The target, an inclusion body protein from Pseudomonas: MSTDTSAPDTAVAHLLLIVDAESLLARYPQPSPAADTPTAIEPGFIFTLGGVHQPQAGDEAWNLRASIGQAFHLRGRTIALRAEHSVLIYRIALTGNDVLSPPELQVKPAQNIPTLDLENLDQPIAGTADDHFWRFTHLTPGVETFGISFMLVDTECQVLGYFQREIEVTVTEAGAP

The starting binder, a 68-residue minibinder with three helices: SRELEELKKEEKDLIEAIYEEAKKSNSPYKSFSESHKEKLIEKVDEAENIEQLMNLLSVIIEIIRVLQ

Here is the predicted structure of the unmutated complex.
């Protein structure tokens, strides 16, 4: 696509994939131990946030309204009562053509985040936390399918299992209401 | 306890308020659906202690931050 003549100076659009880790592990007590052959999961264990909700598309799809060139940042999070699990998205495969750029993983150190100096509790120090997300951009309006592969990891960084879900992404050009 | 039930009610009220904002024209919360609301409310009801409710609150706050 050689004619996208101006990158918009628009804010990045943010997307979340939220995984109900406790329910997923209960349903799949022996999920795949191999990243190359993740367990394909049934509907009902994830939901998607960001973009516009379209009732006829269901609760596990993205509907994006975007100018050509607009960037998206996609993050995975769990919805867990005990904070025992993390979701790490390790692969996003596209099945369509030229609607969205290939998603690329980015890891960015967080900005300084004030915290307590554990040796001087009445003074702040700067802390940092890494951020990671998958970045892609709008190329042409249309429909893509993301094959999203993620792992669930415990607090000791042990992989509990590898999972995969195909998610439809519909992108329309931003325009008049 | 009474504190647990009061916090559950407050978190459910917050979730309902997000959904009411999502229904407004041009809301940044347009992707937040009734089924998303119902799932979060179900998780609040399943919580057994304050720590679990605080974990859910941090997810709710991240949803607000991302959607803005």
């Amino acid at each position: 696509m050689s004619t996208d003549t101006s990158a918009p100076d628009t804010a990045v659009a943010h997307l979340l994939l939220i995984v109900d880790a406790e329910s997923l592990l209960a349903r799949y007590p022996q999920p795949s131990p191999a990243a190359d052959t993740p367990t394909a999961i049934e509907p009902g264990f994830i939901f998607t946030l960001g973009g516009v909700h379209q009732p006829q598309a269901g609760d596990e799809a993205w509907n994006l309204r975007a100018s050509i060139g607009q960037a998206f940042h996609l993050r995975g999070r769990t919805i867990a009562l005990r904070a025992e699990h993390s979701v790490l998205i390790y692969r996003i495969a596209l099945t369509g053509n030229d609607v969205l750029s290939p998603p690329e993983l980015q890891v960015k150190p967080a900005q300084n985040i004030p915290t307590l100096d554990l040796e001087n509790l009445d003074q702040p120090i700067a802390g940092t936390a890494d951020d990671h997300f998958w970045r892609f951009t709008h190329l042409t309006p249309g429909v893509e399918t993301f094959g999203i592969s993620f792992m669930l990891v415990d607090t000791e960084c042990q992989v509990l299992g590898y999972f995969q879900r195909e998610i439809e992404v519909t992108v329309t050009e931003a325009g008049a209401p | 306890s009474r504190e647990l039930e009061e916090l559950k009610k407050e978190e459910k009220d917050l979730i309902e308020a997000i959904y009411e904002e999502a229904k407004k024209s041009n809301s940044p919360y347009k992707s937040f659906s009734e089924s998303h609301k119902e799932k979060l409310i179900e998780k609040v009801d399943e919580a057994e202690n304050i720590e679990q409710l605080m974990n859910l609150l941090s997810v709710i706050i991240e949803i607000i931050r991302v959607l803005q």

The target site centres on strands carrying the hydrophobic residues L16, I18, F47, L49 and I79, with L81, L116 and L118 nearby. Charged residues, including D20, E22, R77 and R82, lie among and around them. The structures and effects on binding described here come from prediction, so take them as presumably sensible estimates that no experiment has checked.

Each design is built on the incumbent, the best sequence so far, and compared with it. Mutations always refer to the binder. The first incumbent is the starting sequence, which the model cannot place on the target with confidence.

## Design 1: Q52L

Q52L, in helix 3, gives a predicted loss. It trades a polar amide for a hydrophobic side chain, which can help if there is a nonpolar surface to bury it against. Neither version has a reliable placement on the target, however, so contacts cannot explain the result. Q52 stays.

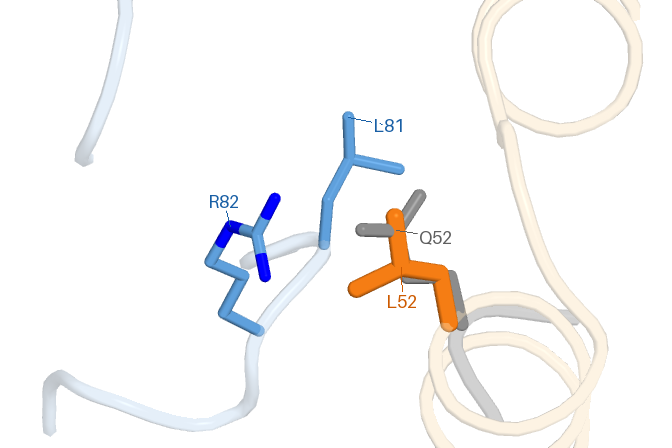
Q52L near target L81 and R82, with the old side chain in gray, the new one in orange and target residues in blue. These views use one predicted model apiece and draw its polar contacts as dashes; the description keeps to bonds found in a majority of the models.

## Design 2: V59I

With V59I, further along helix 3, the modelled interface improves. The binder now has a credible pose, in which I59 makes light contact with target R77 and T78. Isoleucine is one carbon larger than valine, and the extra reach may help the helix settle against this strand, though such faint contact is only a partial explanation. This design becomes the incumbent.

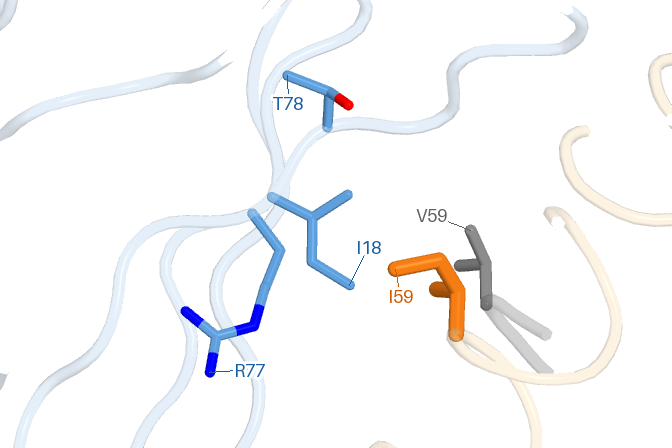
V59I with target I18, R77 and T78.

## Design 3: K30R

K30R, in the loop between helices 1 and 2, leaves predicted binding about the same. The lysine only grazes target H53, whereas the arginine rests against target V52 and forms a backbone-to-backbone hydrogen bond with H53. That bond needs no particular side chain, and the positive charge is unchanged, which may be why the closer contact brings no clear benefit. K30 is retained.

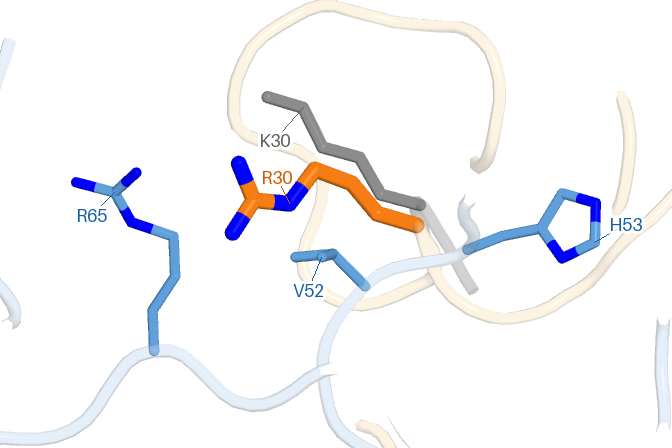
K30R with target V52, H53 and R65.

## Design 4: I59L

The predicted effect of I59L is neutral. Moving the side-chain branch outward replaces the light contact with target R77 and T78 by packing against target I79. Elsewhere, binder L40 reaches I79 and binder K43 reaches target L81, while binder H36 loses target D59. The contacts are rearranged without a net advantage, and the incumbent keeps I59.

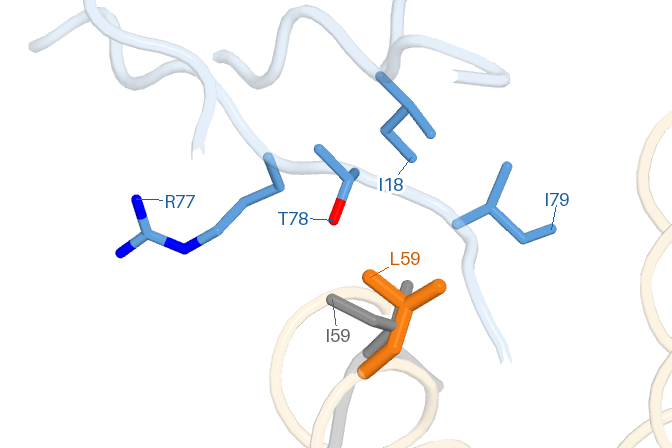
I59L with target I18, R77, T78 and I79.

## Design 5: H36L

H36L, in helix 2, produces a large predicted gain. The histidine lies against target F47, L49 and D59, and the leucine keeps the two hydrophobic partners while dropping the aspartate. Binder S31 also gains contact with L49, and binder K43 shifts from target I79 to L81.

The likely reason is a better chemical match. Burying histidine takes its ring nitrogens away from water, a cost that F47 and L49 cannot repay with side-chain hydrogen bonds. Leucine covers that surface without the penalty and also favors a helix. L36 joins I59 in the new incumbent.

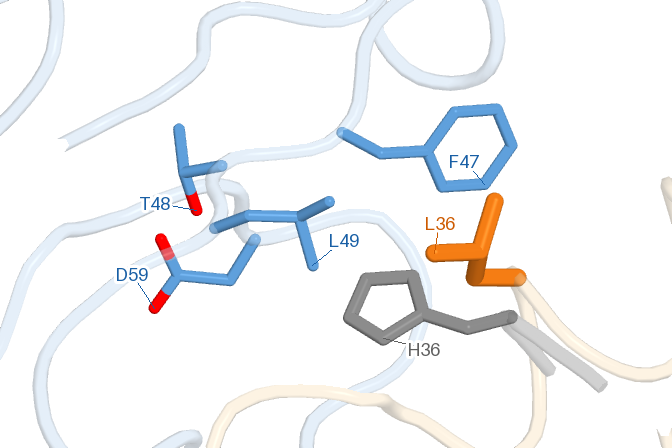
H36L with target F47, T48, L49 and D59.

## Design 6: N26D

N26D makes no appreciable difference to the modelled interface. Neither residue holds a consistent contact with the target from this loop position, so the added negative charge has no evident partner to attract or repel. The mutation is not carried forward.

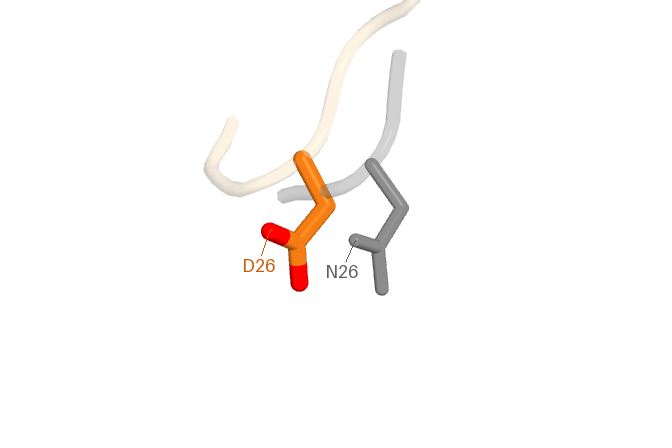
N26D, with no target residue close enough to be drawn.

## Design 7: S27G and I59L

Together, S27G in the loop and I59L in helix 3 are predicted to stabilize the complex. S27 has no persistent target contact, while G27 brushes target G51 and V52. Position 59 sits against target R77 and I79 with either side chain. Binder K30 gains packing with target H53, binder F32 with L49 and binder K43 with I79, although binder L36 loses L49.

Glycine permits backbone angles that serine disfavors, so it may let the loop lie closer to the target. I59L alone was neutral, but that was before H36L, so the credit cannot be assigned to the glycine alone. Both mutations enter the incumbent.

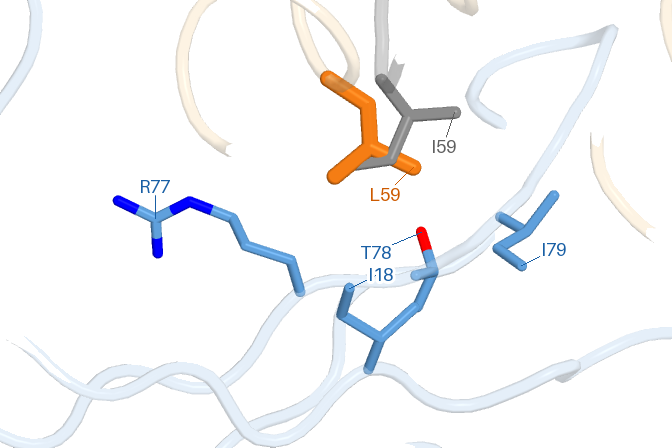
I59L with target I18, R77, T78 and I79.

## Design 8: N55R

For N55R, in helix 3, the prediction is essentially unchanged. Arginine preserves the asparagine's hydrogen bond to the backbone of target L81 and adds packing and a salt bridge with target E84. Meanwhile, binder M54 loses target L118 and L121, and binder V66 loses L49. Those losses may offset the new ion pair, and salt bridges exposed to water often contribute little anyway. N55 remains.

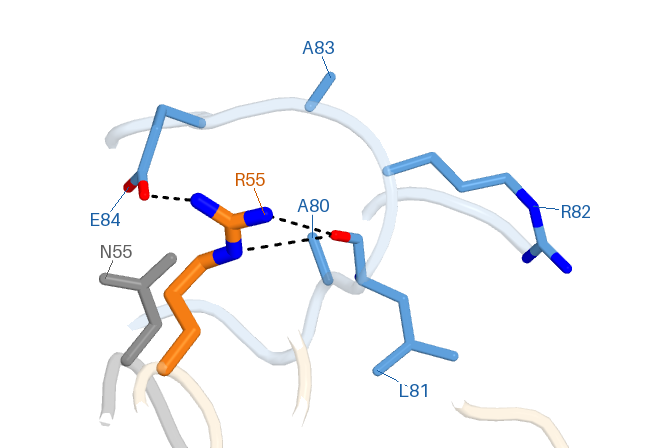
N55R with target A80, L81, R82, A83 and E84.

## Design 9: M54F

M54F, also in helix 3, brings neither a predicted gain nor a loss. The flexible methionine lies against target L118 and L121, while the stiffer phenylalanine finds no lasting partner. Since the contact can disappear at no clear cost, it probably contributes little. The incumbent keeps M54.

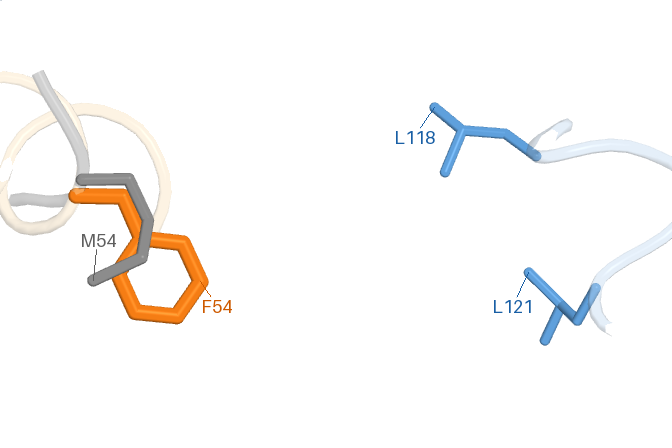
M54F with target L118 and L121.

## Design 10: L36V and E62R

The modelled interface deteriorates sharply with L36V in helix 2 and E62R in helix 3. Valine still touches target F47, though it is shorter and less suited to a helix. E62 lies against target L16 and R77 and forms a salt bridge with R77. Arginine loses both the bridge and L16, and puts a positive charge beside R77. Binder V66 picks up target L15, but binder F32 loses L49 and binder M54 loses L121.

Turning attraction into repulsion is a plausible cause, but the smaller residue at 36 could contribute too. Neither mutation is kept.

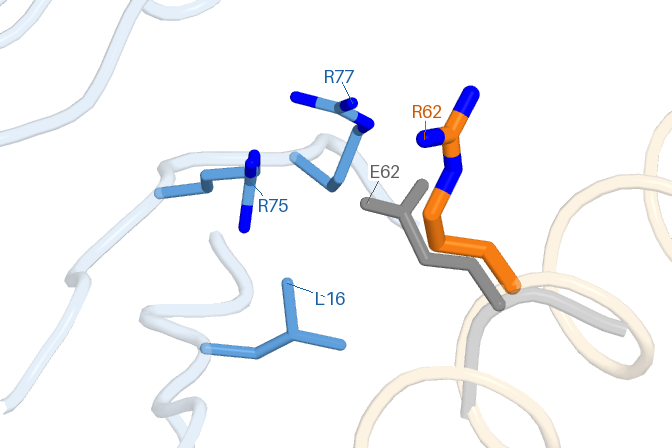
E62R with target L16, R75 and R77.

## Design 11: Y19M

Y19M, in helix 1, has no clear predicted effect. The tyrosine only skims target Q54, and methionine makes no regular contact, suggesting that this position is peripheral. Binder F32 also loses target L49, and binder M54 loses L118 and L121, so these contacts appear dispensable here. Y19 stays.

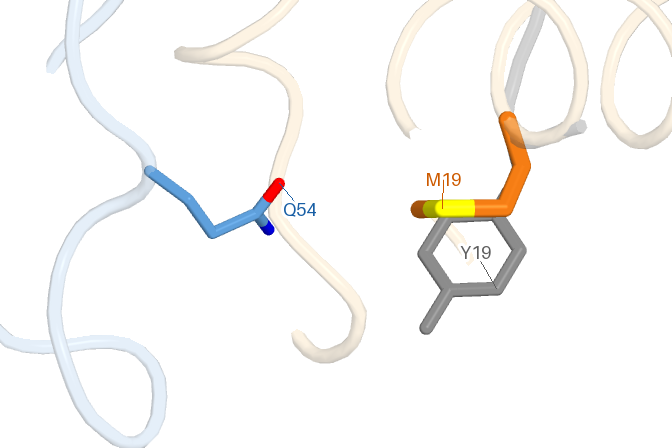
Y19M with target Q54.

## Design 12: F32D and K43R

Combining F32D in the loop with K43R in helix 2 is predicted to destabilize the complex severely. F32 rests on target L49, whereas aspartate makes no sustained contact. Binder S31 loses its packing and hydrogen bond with target G50, and binder K39 loses packing with D20.

At position 43, arginine keeps the lysine's contacts with target I79 and L81 and its salt bridge with E22, and adds a bridge to D20. Binder L59 gains target I18, and binder R65 reaches target H14 while approaching the like-charged R75.

One reading is that a carboxylate beside the hydrophobic patch unsettles the loop, which would do more harm than simply losing the F32 contact. K43R is not isolated, though, so it cannot be cleared. Both are discarded.

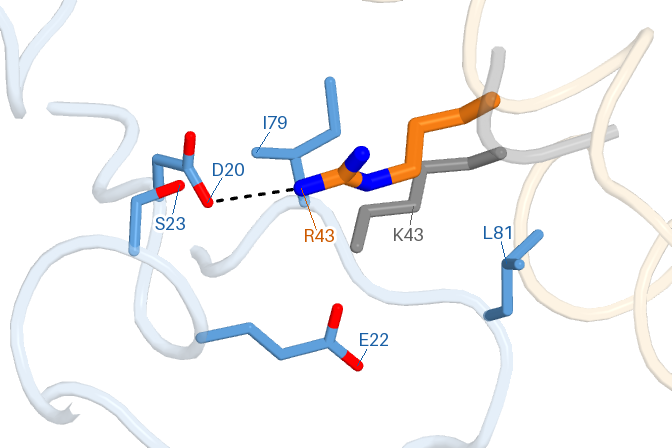
K43R with target D20, E22, S23, I79 and L81.

## Design 13: L36H and L59V

L36H and L59V restore two starting residues, and the predicted effect is strongly negative. Histidine touches target F47, L49 and D59, where leucine touches only F47. Valine gives up the packing against target R77 and I79 for glancing contact with T78 and I79. Binder S31 gains target V52, but it and binder F32 both lose L49, and binder K30 loses H53.

The result agrees with designs 2 and 5, although it does not apportion the loss. Histidine's longer list of neighbours shows that touching more residues need not mean a better fit. The incumbent stands.

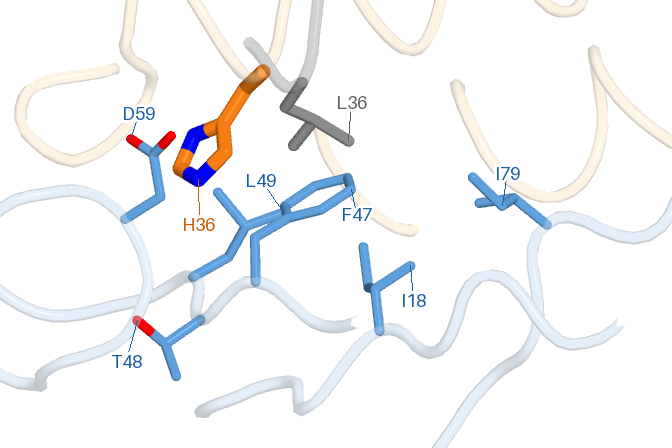
L36H with target I18, F47, T48, L49, D59 and I79.

## Design 14: L36E

L36E results in a large predicted loss. Glutamate still lies against target F47, but now brings a charge to a nonpolar surface. Binder K30 loses target H53, binder S31 loses L49 and binder K39 loses packing with D20, while binder L59 gains I18. This single mutation supports the inference from histidine that position 36 needs a hydrophobic side chain. L36 is retained.

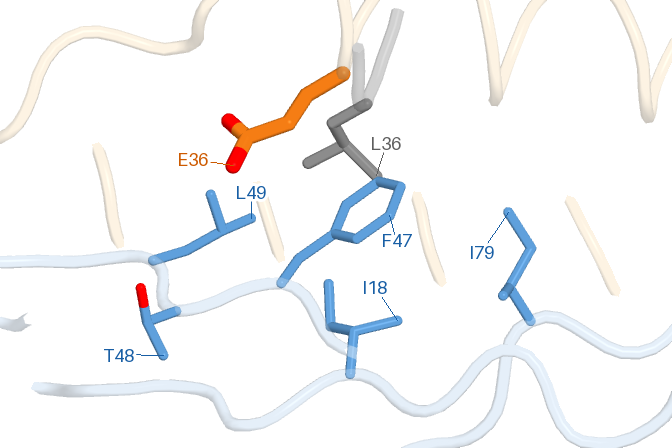
L36E with target I18, F47, T48, L49 and I79.

## Design 15: S33N and N55R

With S33N in the loop and N55R in helix 3, the modelled interface deteriorates. Position 33 exchanges a faint contact with target Q54 for an equally faint one with target D59. R55 keeps the hydrogen bond to the target L81 backbone and lies against R82 and A83, without the E84 salt bridge of design 8. Binder K30 loses target V52, and binder M54 loses L118 and L121.

N55R alone was neutral on this incumbent, so suspicion falls on S33N or the combination, though the contacts show no clear cause. Neither is adopted.

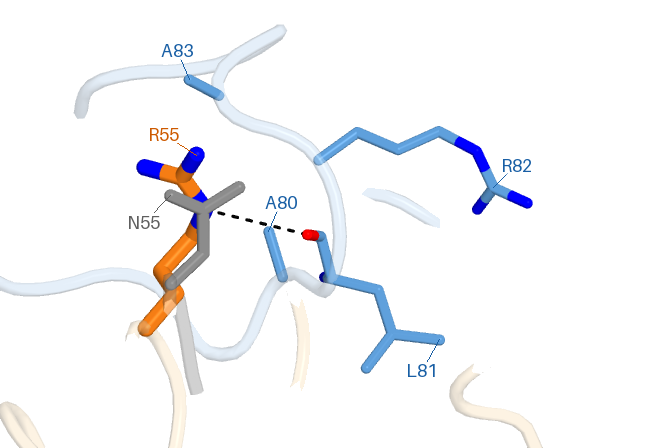
N55R with target A80, L81, R82 and A83.

## What the target wants

The best overall is design 7, carrying S27G, H36L and V59L, with a confidently modelled interface and a large predicted gain over the start: SRELEELKKEEKDLIEAIYEEAKKSNGPYKSFSESLKEKLIEKVDEAENIEQLMNLLSLIIEIIRVLQ

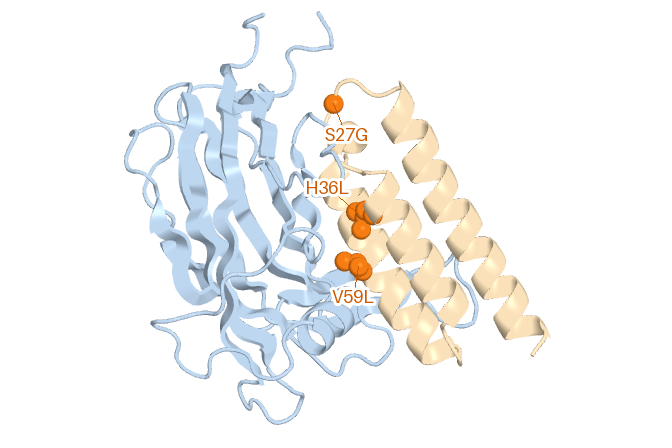
The final complex, with the target in pale blue, the binder in pale orange and side chains that differ from the start as orange spheres.

The predictions favor hydrophobic cover for the target's strands. The clearest case is leucine at binder position 36, against target F47. At 59, against target R77 and I79, leucine or isoleucine looks preferable to valine. Binder L40, L56, L57, I61, I63, V66 and L67 extend the nonpolar interface, although none was varied.

Around this core, the modelled complex pairs opposite charges: binder E62 with target R77, K39 with D20, K43 with E22 and E48 with R82. Binder N55 and S31 hydrogen-bond to the target backbone at L81 and G50. The favored loop has glycine at 27 and phenylalanine at 32, both supported only by paired mutations. Positions 19, 26, 30, 54 and 55 tolerate the single substitutions tried, with no predicted benefit.

Above all, the predictions argue against histidine or glutamate at 36. More tentatively, they advise avoiding a positive charge at 62, an acidic residue at 32, asparagine at 33 and leucine at 52.